The surface the binder covers on its target, an Immunity protein 63 domain-containing protein from Nostocales, has two parts: a helix with exposed hydrophobic side chains bordered by charged ones, and a neighbouring patch of strands and loops. The binder is a minibinder of 91 residues.

Target sequence: MDKIELNKKLNNGEQWGFRKDTNDHEYLGWILINKLPKLSFTPKREDYLEEYLYFIKLREAEKREKTPYHVIIKELRRDVHESGKYETGDDIRQKDNYYFSCIDDVEKFMHELGYSFDNIKHRGEIDAP

Starting binder sequence: GKKIIKEKDGAIVEIEEDDDNDSYVVIIQSKSEEIAEKLKQKIIDFFLELGYEPDDFVNIKLPADATEEEIMEAIKKERHFNPQPFIIIKQ

Predicted structure:
């Protein structure tokens, strides 16, 4: 897929990616790319905890605006995924998150991992969890 | 960083963030089980709002007198991947 076309799809809230070889039949793997939406929340500061959590939310919203491109590398037990059961932390072998400021940096990271946008697929086509 | 929050009702919430911001350890301490569960739900809602999934975080219940060593040991036993946030209730 052309990088400009992919970026338009990511701006529309779509998630795209690849199946990842795990070298283990018991696990399925994916690399998933999306663009994070802006955080929107109503201030709720009824006690000291909520006041502190609101501060964290503002900080995280700022970080999301600076590095909105998100890459997940995930490996999940095959039997859990194929059965449709709700996954738990024990079922997940890998869940790494990477954040980037632009699509060009995402493309560079994909190339370092051996993946090309030319072969990228929608999350539904790769049966992502 | 570590933040200690003392609520007016005497409940204590400690929030420790990893320097890499990949995980949280939240410790809730209250004599009231009702208050502890209310605070826990606020933390769950906070994680969900930030985009965590329900299966990303681990809930642990420990005795009120649990030491820092016992807390760290419980986290080590329950951690399966990184990042993984923890919610710990001491009662």
């Amino acid at each position: 897929m052309d990088k400009i076309e992919l970026n338009k799809k990511l701006n529309n809230g779509e998630q795209w990616g690849f199946r990842k070889d795990t070298n283990d039949h018991e696990y399925l793997g994916w690399i998933l790319i999306n663009k994070l939406p802006k955080l929107s929340f109503t201030p709720k500061r009824e006690d000291y905890l909520e006041e502190y959590l609101y501060f964290i939310k503002l900080r995280e919203a700022e970080k999301r605006e600076k590095t909105p491109y998100h890459v997940i590398i995930k490996e999940l037990r095959r039997d859990v995924h194929e059965s449709g059961k709700y996954e738990t932390g024990d079922d997940i072998r890998q869940k790494d998150n990477y954040y980037f400021s632009c699509i060009d940096d995402v493309e560079k990271f994909m190339h370092e991992l051996g993946y090309s946008f030319d072969n990228i697929k929608h999350r539904g086509e790769i049966d992502a969890p | 960083g570590k933040k200690i929050i003392k609520e007016k009702d005497g409940a204590i919430v400690e929030i420790e963030e990893d320097d890499d911001n990949d995980s949280y350890v939240v410790i809730i301490q209250s004599k009231s089980e009702e208050i502890a569960e209310k605070l826990k739900q606020k933390i769950i809602d906070f994680f969900l709002e930030l985009g965590y999934e329900p299966d990303d975080f681990v809930n642990i219940k420990l005795p009120a007198d649990a030491t820092e060593e016992e807390i760290m040991e419980a986290i080590k036993k329950e951690r399966h991947f990184n990042p993984q946030p923890f919610i710990i209730i001491k009662q």

Every structure and every change in binding described here is computed rather than measured.

At the start, binder strand residues K3, I5, V13 and I15 lie over target Y48, L49 and Y52. The binder's first helix continues along the target helix with K42, I43, F46 and L50, while its loops reach the patch around target I92 and K95. Each mutant is made from, and compared with, the working design, meaning the best design so far.

Q: What do E17R, E49Y and E53Q do to the starting design?

A: Predicted binding is much weaker. Binder E17, on the second strand, and E49, on the first helix, originally form salt bridges with target R59 and K57, while loop residue E53 grazes target K95. The mutant cannot be placed reliably, but removing three acids near basic residues, and setting an arginine opposite R59, plausibly spoils the charge match.

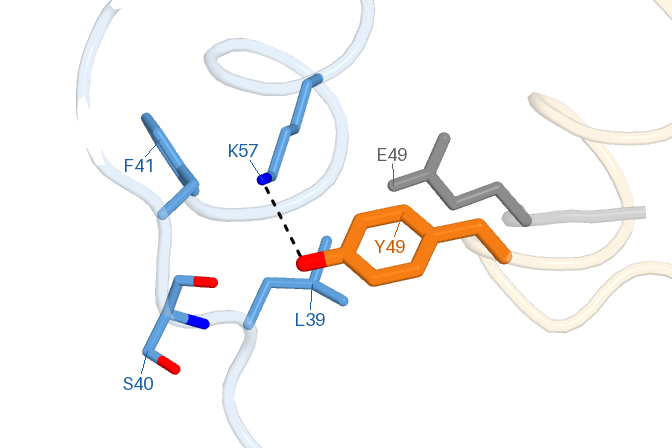
E49Y near target L39, F41 and K57, with the old side chain in gray, the new one in orange and target residues in blue. In every panel, a dashed line is a polar contact in that particular model; a bond that most other predictions lack is treated as absent in the text.

Q: How does the mutant with I15V, L39I and L50G fare?

A: It has far weaker predicted binding. In the working design, binder I15 rests on target Y52, binder L39 brushes target L49, and binder L50 lies against target E60 while its backbone hydrogen-bonds to R64. The new contacts are uncertain. Glycine removes a packing side chain and may loosen the helix end, though its effect is not isolated.

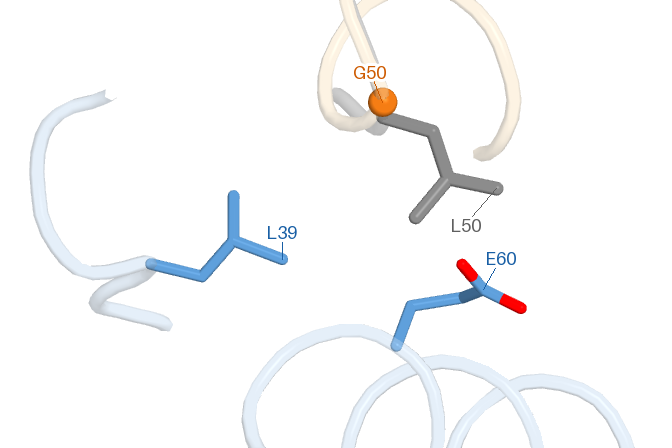
L50G beside target L39 and E60, with the mutant laid onto the earlier pose.

Q: What follows from K42M, F46D and Q84E?

A: Predicted binding becomes much weaker. Binder K42 normally pairs with target D47 and E50, and F46 covers target L53, I56 and K57; loop residue Q84 has no lasting contact. No dependable pose emerges for the mutant. Methionine cannot keep the salt bridges, and aspartate probably suits the hydrophobic patch poorly.

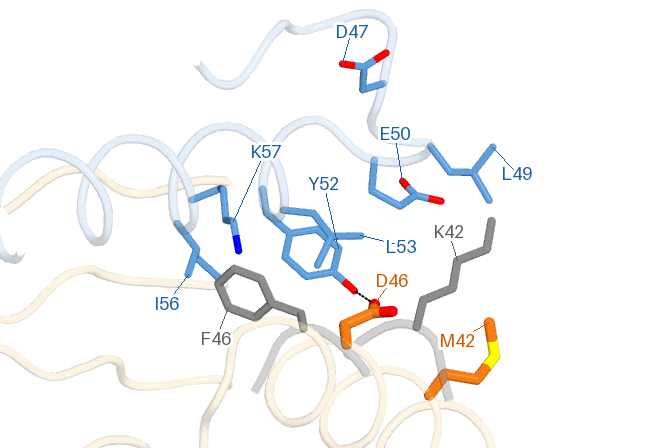
F46D and K42M with target D47, E50, L53, I56 and K57.

Q: What about E7A, F46Y and E53N?

A: This mutant is predicted to bind more weakly. Alanine gives up the hydrogen bonds from binder E7 to the backbone of target Y48 and L49, and binder N53 makes no regular contact. The binder shifts, and Y46 keeps only target L53 among the phenylalanine's partners. The added hydroxyl may be awkward to accommodate there.

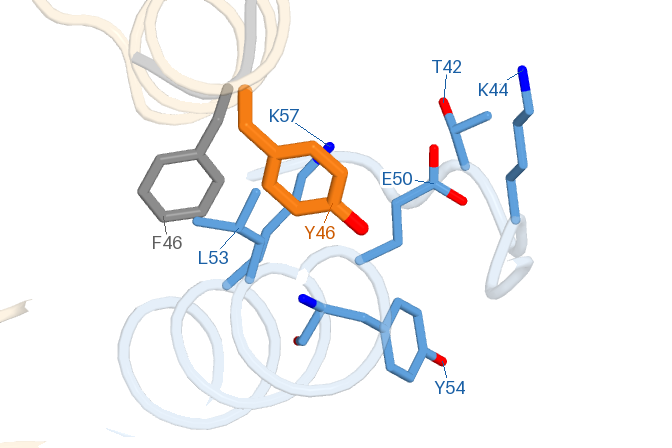
F46Y near target E50, L53, Y54 and K57, with the old binder laid onto the new pose.

Q: How do K3R, E53D and P83V affect the design?

A: Predicted binding is essentially unchanged, so the working design stays. Binder R3 lies on target Y52 just as the lysine does. In the binder's loops, D53 gains a salt bridge to target K95 and V83 meets target N97, while F81 leaves target G89. New contacts need not add up to a net gain.

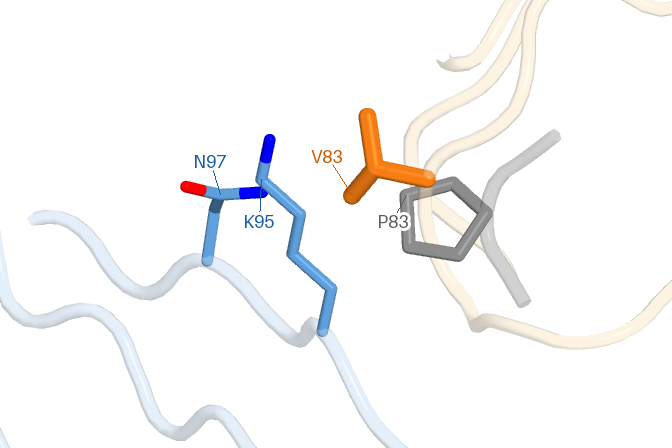
P83V beside target K95 and N97.

Q: What happens with F46Y, H80L and N82W?

A: The result is weaker predicted binding. Binder Y46 keeps the phenylalanine's partners, but L80 loses the histidine's packing against target G89 and D90 and its hydrogen bond to D90. Although W82 reaches target E87 and K95, the binder moves and its D56 no longer pairs with K95. These losses may outweigh the tryptophan's packing.

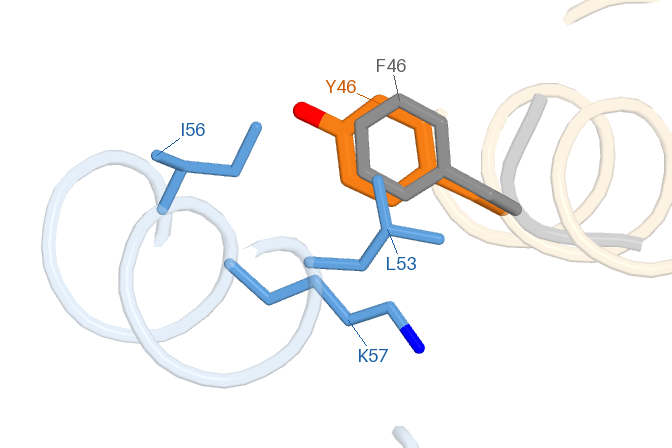
F46Y with target L53, I56 and K57, the old binder laid onto the new pose.

Q: Where do E7L, D19P and G51N lead?

A: Predicted binding is stronger, and this mutant becomes the working design. Binder L7 gives up hydrogen bonds but still touches target D47, now without like-charge repulsion. Loop residue N51 rests on target P37 and hydrogen-bonds to R64, where glycine offers no steady contact, while P19 only skims target K63. Binder L50 also gains target L39, and binder E53 and D55 pair with target K74. Both the charge relief and the new loop contacts could contribute.

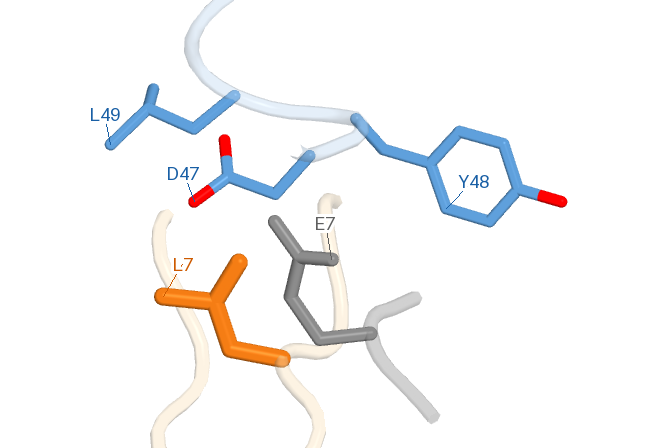
E7L next to target D47, Y48 and L49.

Q: What is the effect of L48I, N51G and R79K?

A: They leave predicted binding much weaker. Binder helix positions 48 and 79 have no steady contact before or after. Returning position 51 to glycine removes its contacts with target P37 and R64, and binder L50 slips off target L39. This suggests the asparagine matters, although the other substitutions could act through the binder's fold.

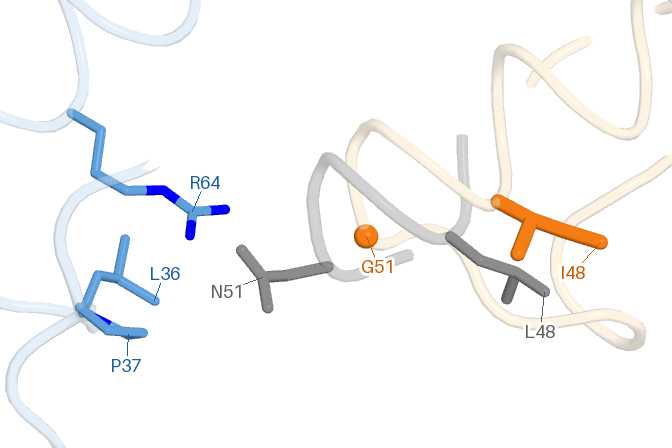
N51G and L48I with target L36, P37 and R64.

Q: How does the working design respond to L7S, L50D and H80K?

A: Binding is predicted to be far weaker. The substitutions replace binder side chains that touch target D47, L39, E60, G89 and D90, and the mutant's position is too uncertain to describe. One likely problem is D50, which puts a negative charge where leucine lies against target E60.

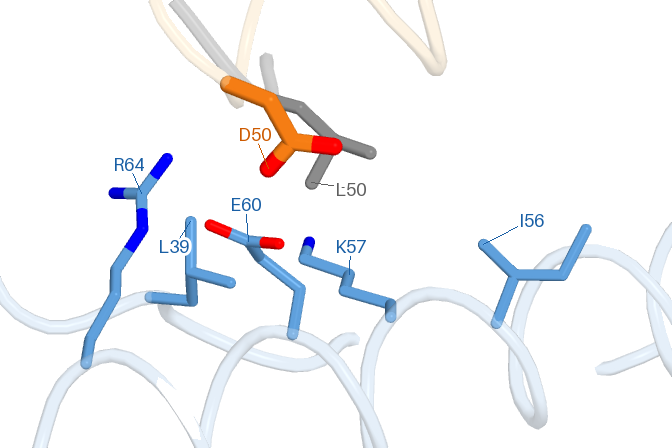
L50D near target L39, K57, E60 and R64, with the mutant laid onto the earlier pose.

Q: What comes of E17D, P19A and I43M?

A: Predicted binding weakens. The shorter binder D17 keeps the salt bridge to target R59 but lacks the glutamate's hydrogen bond to target Y52. Binder M43 holds target L53 and lets go of L49, while A19 loses a faint contact with target K63. Preserving charge or hydrophobicity is apparently not enough when reach and shape change.

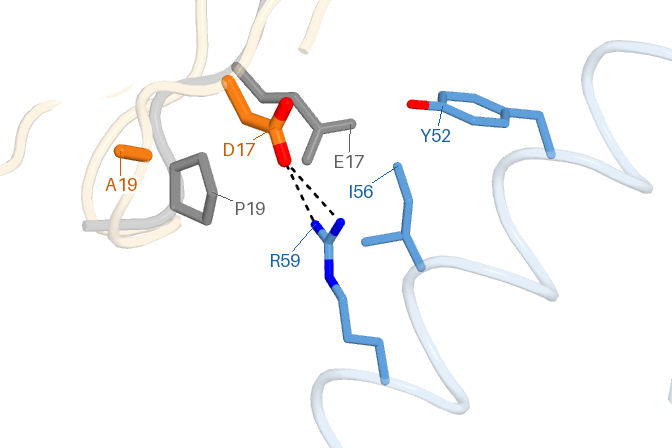
E17D and P19A with target Y52, I56 and R59.

Q: What do K6A, V13Y and F81M bring?

A: They bring much weaker predicted binding. Binder A6 settles against target Y48 and Y13 still meets target L49, but binder I5 loses both of those partners and K3 leaves target Y52. The bulky tyrosine may be displacing the strands. In the loop, M81 retains target K95 but misses I92, which phenylalanine covers.

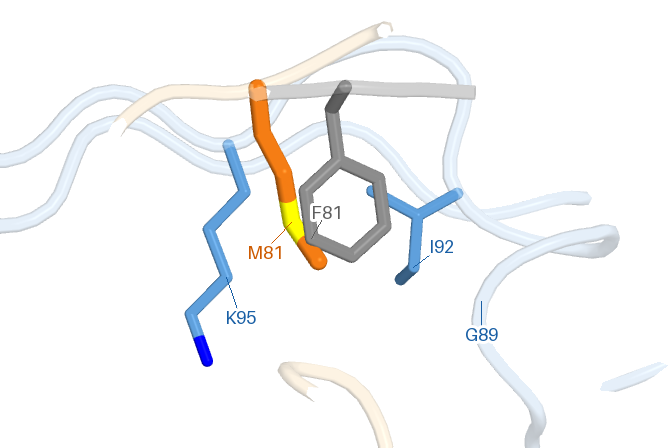
F81M beside target G89, I92 and K95.

Q: How do E17S, F46Y and N51R turn out?

A: Predicted binding is far weaker. Binder S17 no longer reaches target Y52 or R59, and Y46 loses target I56. Binder R51 trades the asparagine's contacts with target P37 and R64 for others, including a salt bridge to E60 and a hydrogen bond to the K63 backbone. These seemingly cannot offset what is lost.

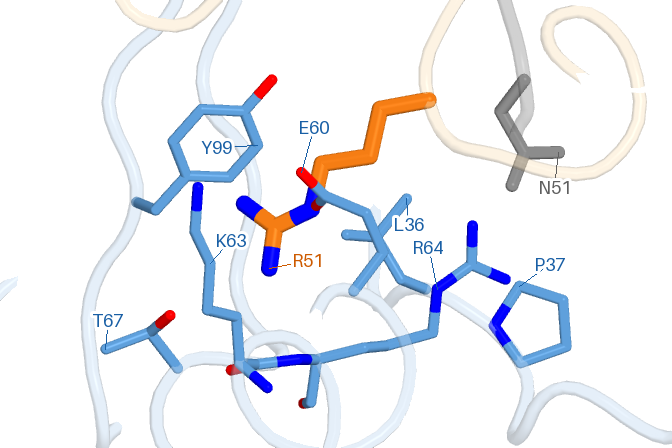
N51R among target P37, E60, K63, R64 and Y99.

Q: What changes with I43V, P54S and D55Y?

A: The mutant's predicted binding is much weaker. The smaller binder V43 falls short of target L49 and L53, and S54 loses the proline's contact with target Y86. Binder Y55 hydrogen-bonds to target K74, but cannot reproduce the aspartate's salt bridges to K74 and K95. Lost packing and lost charge pairing may both count.

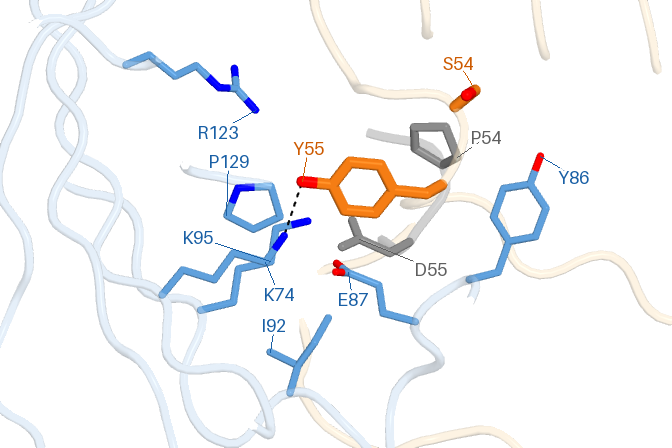
D55Y and P54S with target K74, Y86, E87 and K95.

Q: And if the substitutions are F46I, D55F and N82Y?

A: Weaker binding is predicted. Binder I46 touches target L53 but not I56. Binder F55 keeps contact with target I92 while forfeiting the salt bridges to K74 and K95, and position 82 remains marginal. Removing the acid near target E87 should relieve repulsion, but the neighbouring lysines may matter more.

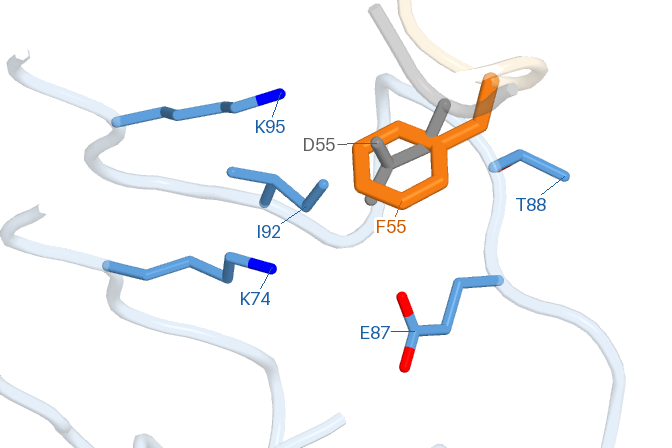
D55F among target K74, E87, I92 and K95.

Q: What results from I15F, F46Y and H80K?

A: Predicted binding comes out far weaker. Binder F15 spreads from target Y52 onto L49, L53 and I56, and K80 forms a salt bridge with target D90. However, binder Y46 loses target I56, I43 loses target L53, and N51 leaves target P37 and R64. The larger strand residue may compete with the binder's own helix for this surface.

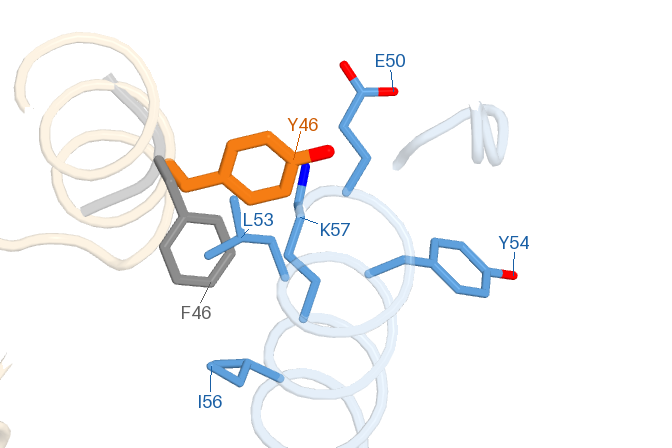
F46Y near target L53, Y54, I56 and K57.

Q: How does the combination of E17D, L50D and H80K behave?

A: It gives much weaker predicted binding. Binder D17 still pairs with target R59, but the pose changes: D50 sits by target F41 and K57, away from the leucine's partners L39, E60 and R64. Binder N51 loses its hold and K80 makes only glancing contacts. Repulsion between D50 and target E60 is again a reasonable suspect.

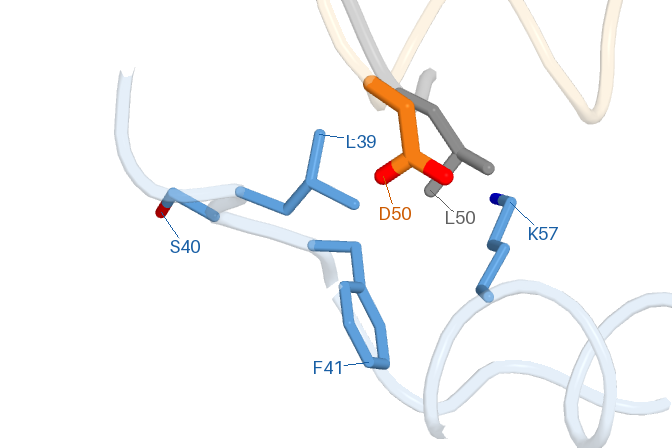
L50D with target L39, F41 and K57, the old binder laid onto the new pose.

Q: What do I5L, I15F and F46Y do together?

A: Together they make predicted binding weaker. Binder L5 preserves the contacts with target Y48, L49 and Y52, and F15 again covers more of the target helix. Meanwhile binder V13 loses target L49, I43 loses target L53, and Y46 loses target I56. The new ring appears to take over its neighbours' contacts instead of adding to them.

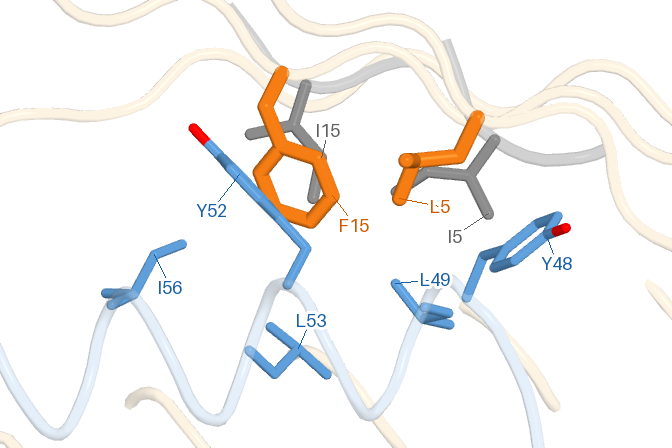
I15F and I5L with target Y48, L49, Y52, L53 and I56.

Q: What happens with E33K, E78Y and P85V?

A: Predicted binding is stronger, and these substitutions join the working design. They sit in the binder's first helix, second helix and fifth strand, and none has a steady target contact before or after. Elsewhere, binder Y24 gains a hydrogen bond to target E60, and F46 and L50 meet target K57, while salt bridges from binder E49 and E53 are lost. Direct contacts do not explain the gain; a subtle adjustment of the fold is possible.

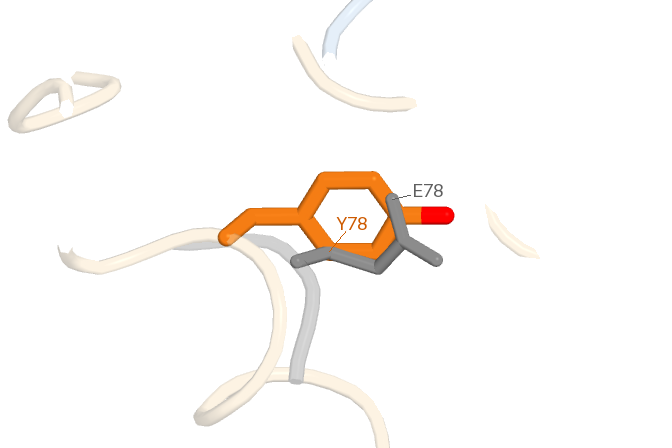
E78Y, with the old binder laid onto the new pose and no target residue close enough to draw.

That mutant is the best design overall. It carries E7L, D19P, E33K, G51N, E78Y and P85V, its interface is modelled with confidence, and its predicted binding is much stronger than that of the start.

Final binder sequence: GKKIIKLKDGAIVEIEEDPDNDSYVVIIQSKSKEIAEKLKQKIIDFFLELNYEPDDFVNIKLPADATEEEIMEAIKKYRHFNPQVFIIIKQ

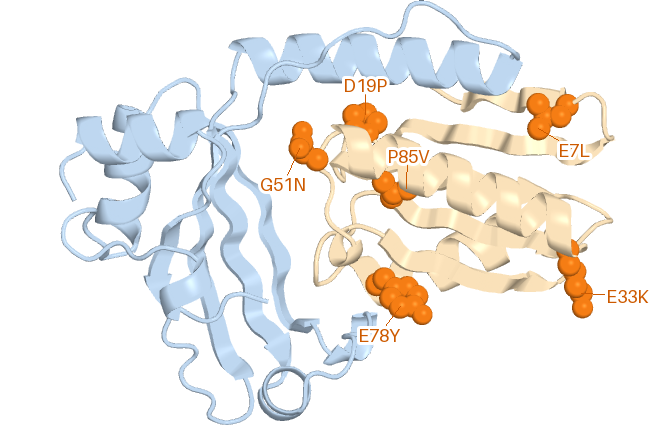
The whole final complex, with the target in pale blue, the binder in pale orange and side chains that differ from the start as orange spheres.

Because every mutant combines substitutions, the preferences of single positions are inferences. Along the target helix, the predictions favor closely fitted hydrophobic side chains: binder I5, V13 and I15 over target Y48, L49 and Y52, phenylalanine at binder 46 over target L53 and I56, and leucine at binder 50 against target L39, K57 and E60.

Around this core they favor matched polar groups: binder E17 opposite target R59, K42 opposite target D47 and E50, N51 at target P37 and R64, and Y24 at target E60, with an uncharged residue at binder 7. On the neighbouring patch, they favor acids at binder 53, 55 and 56 facing target K74 or K95, with binder H80 and F81 by target I92.

The changes to avoid, judging by the mutants with weaker predicted binding, are aspartate, tyrosine or isoleucine at binder 46, glycine or aspartate at 50, aromatic rings at 13, 15 or 55, and replacement of E17, I43, N51 or H80. The predictions favor keeping the strand, helix and loop contacts seated together over enlarging any one of them.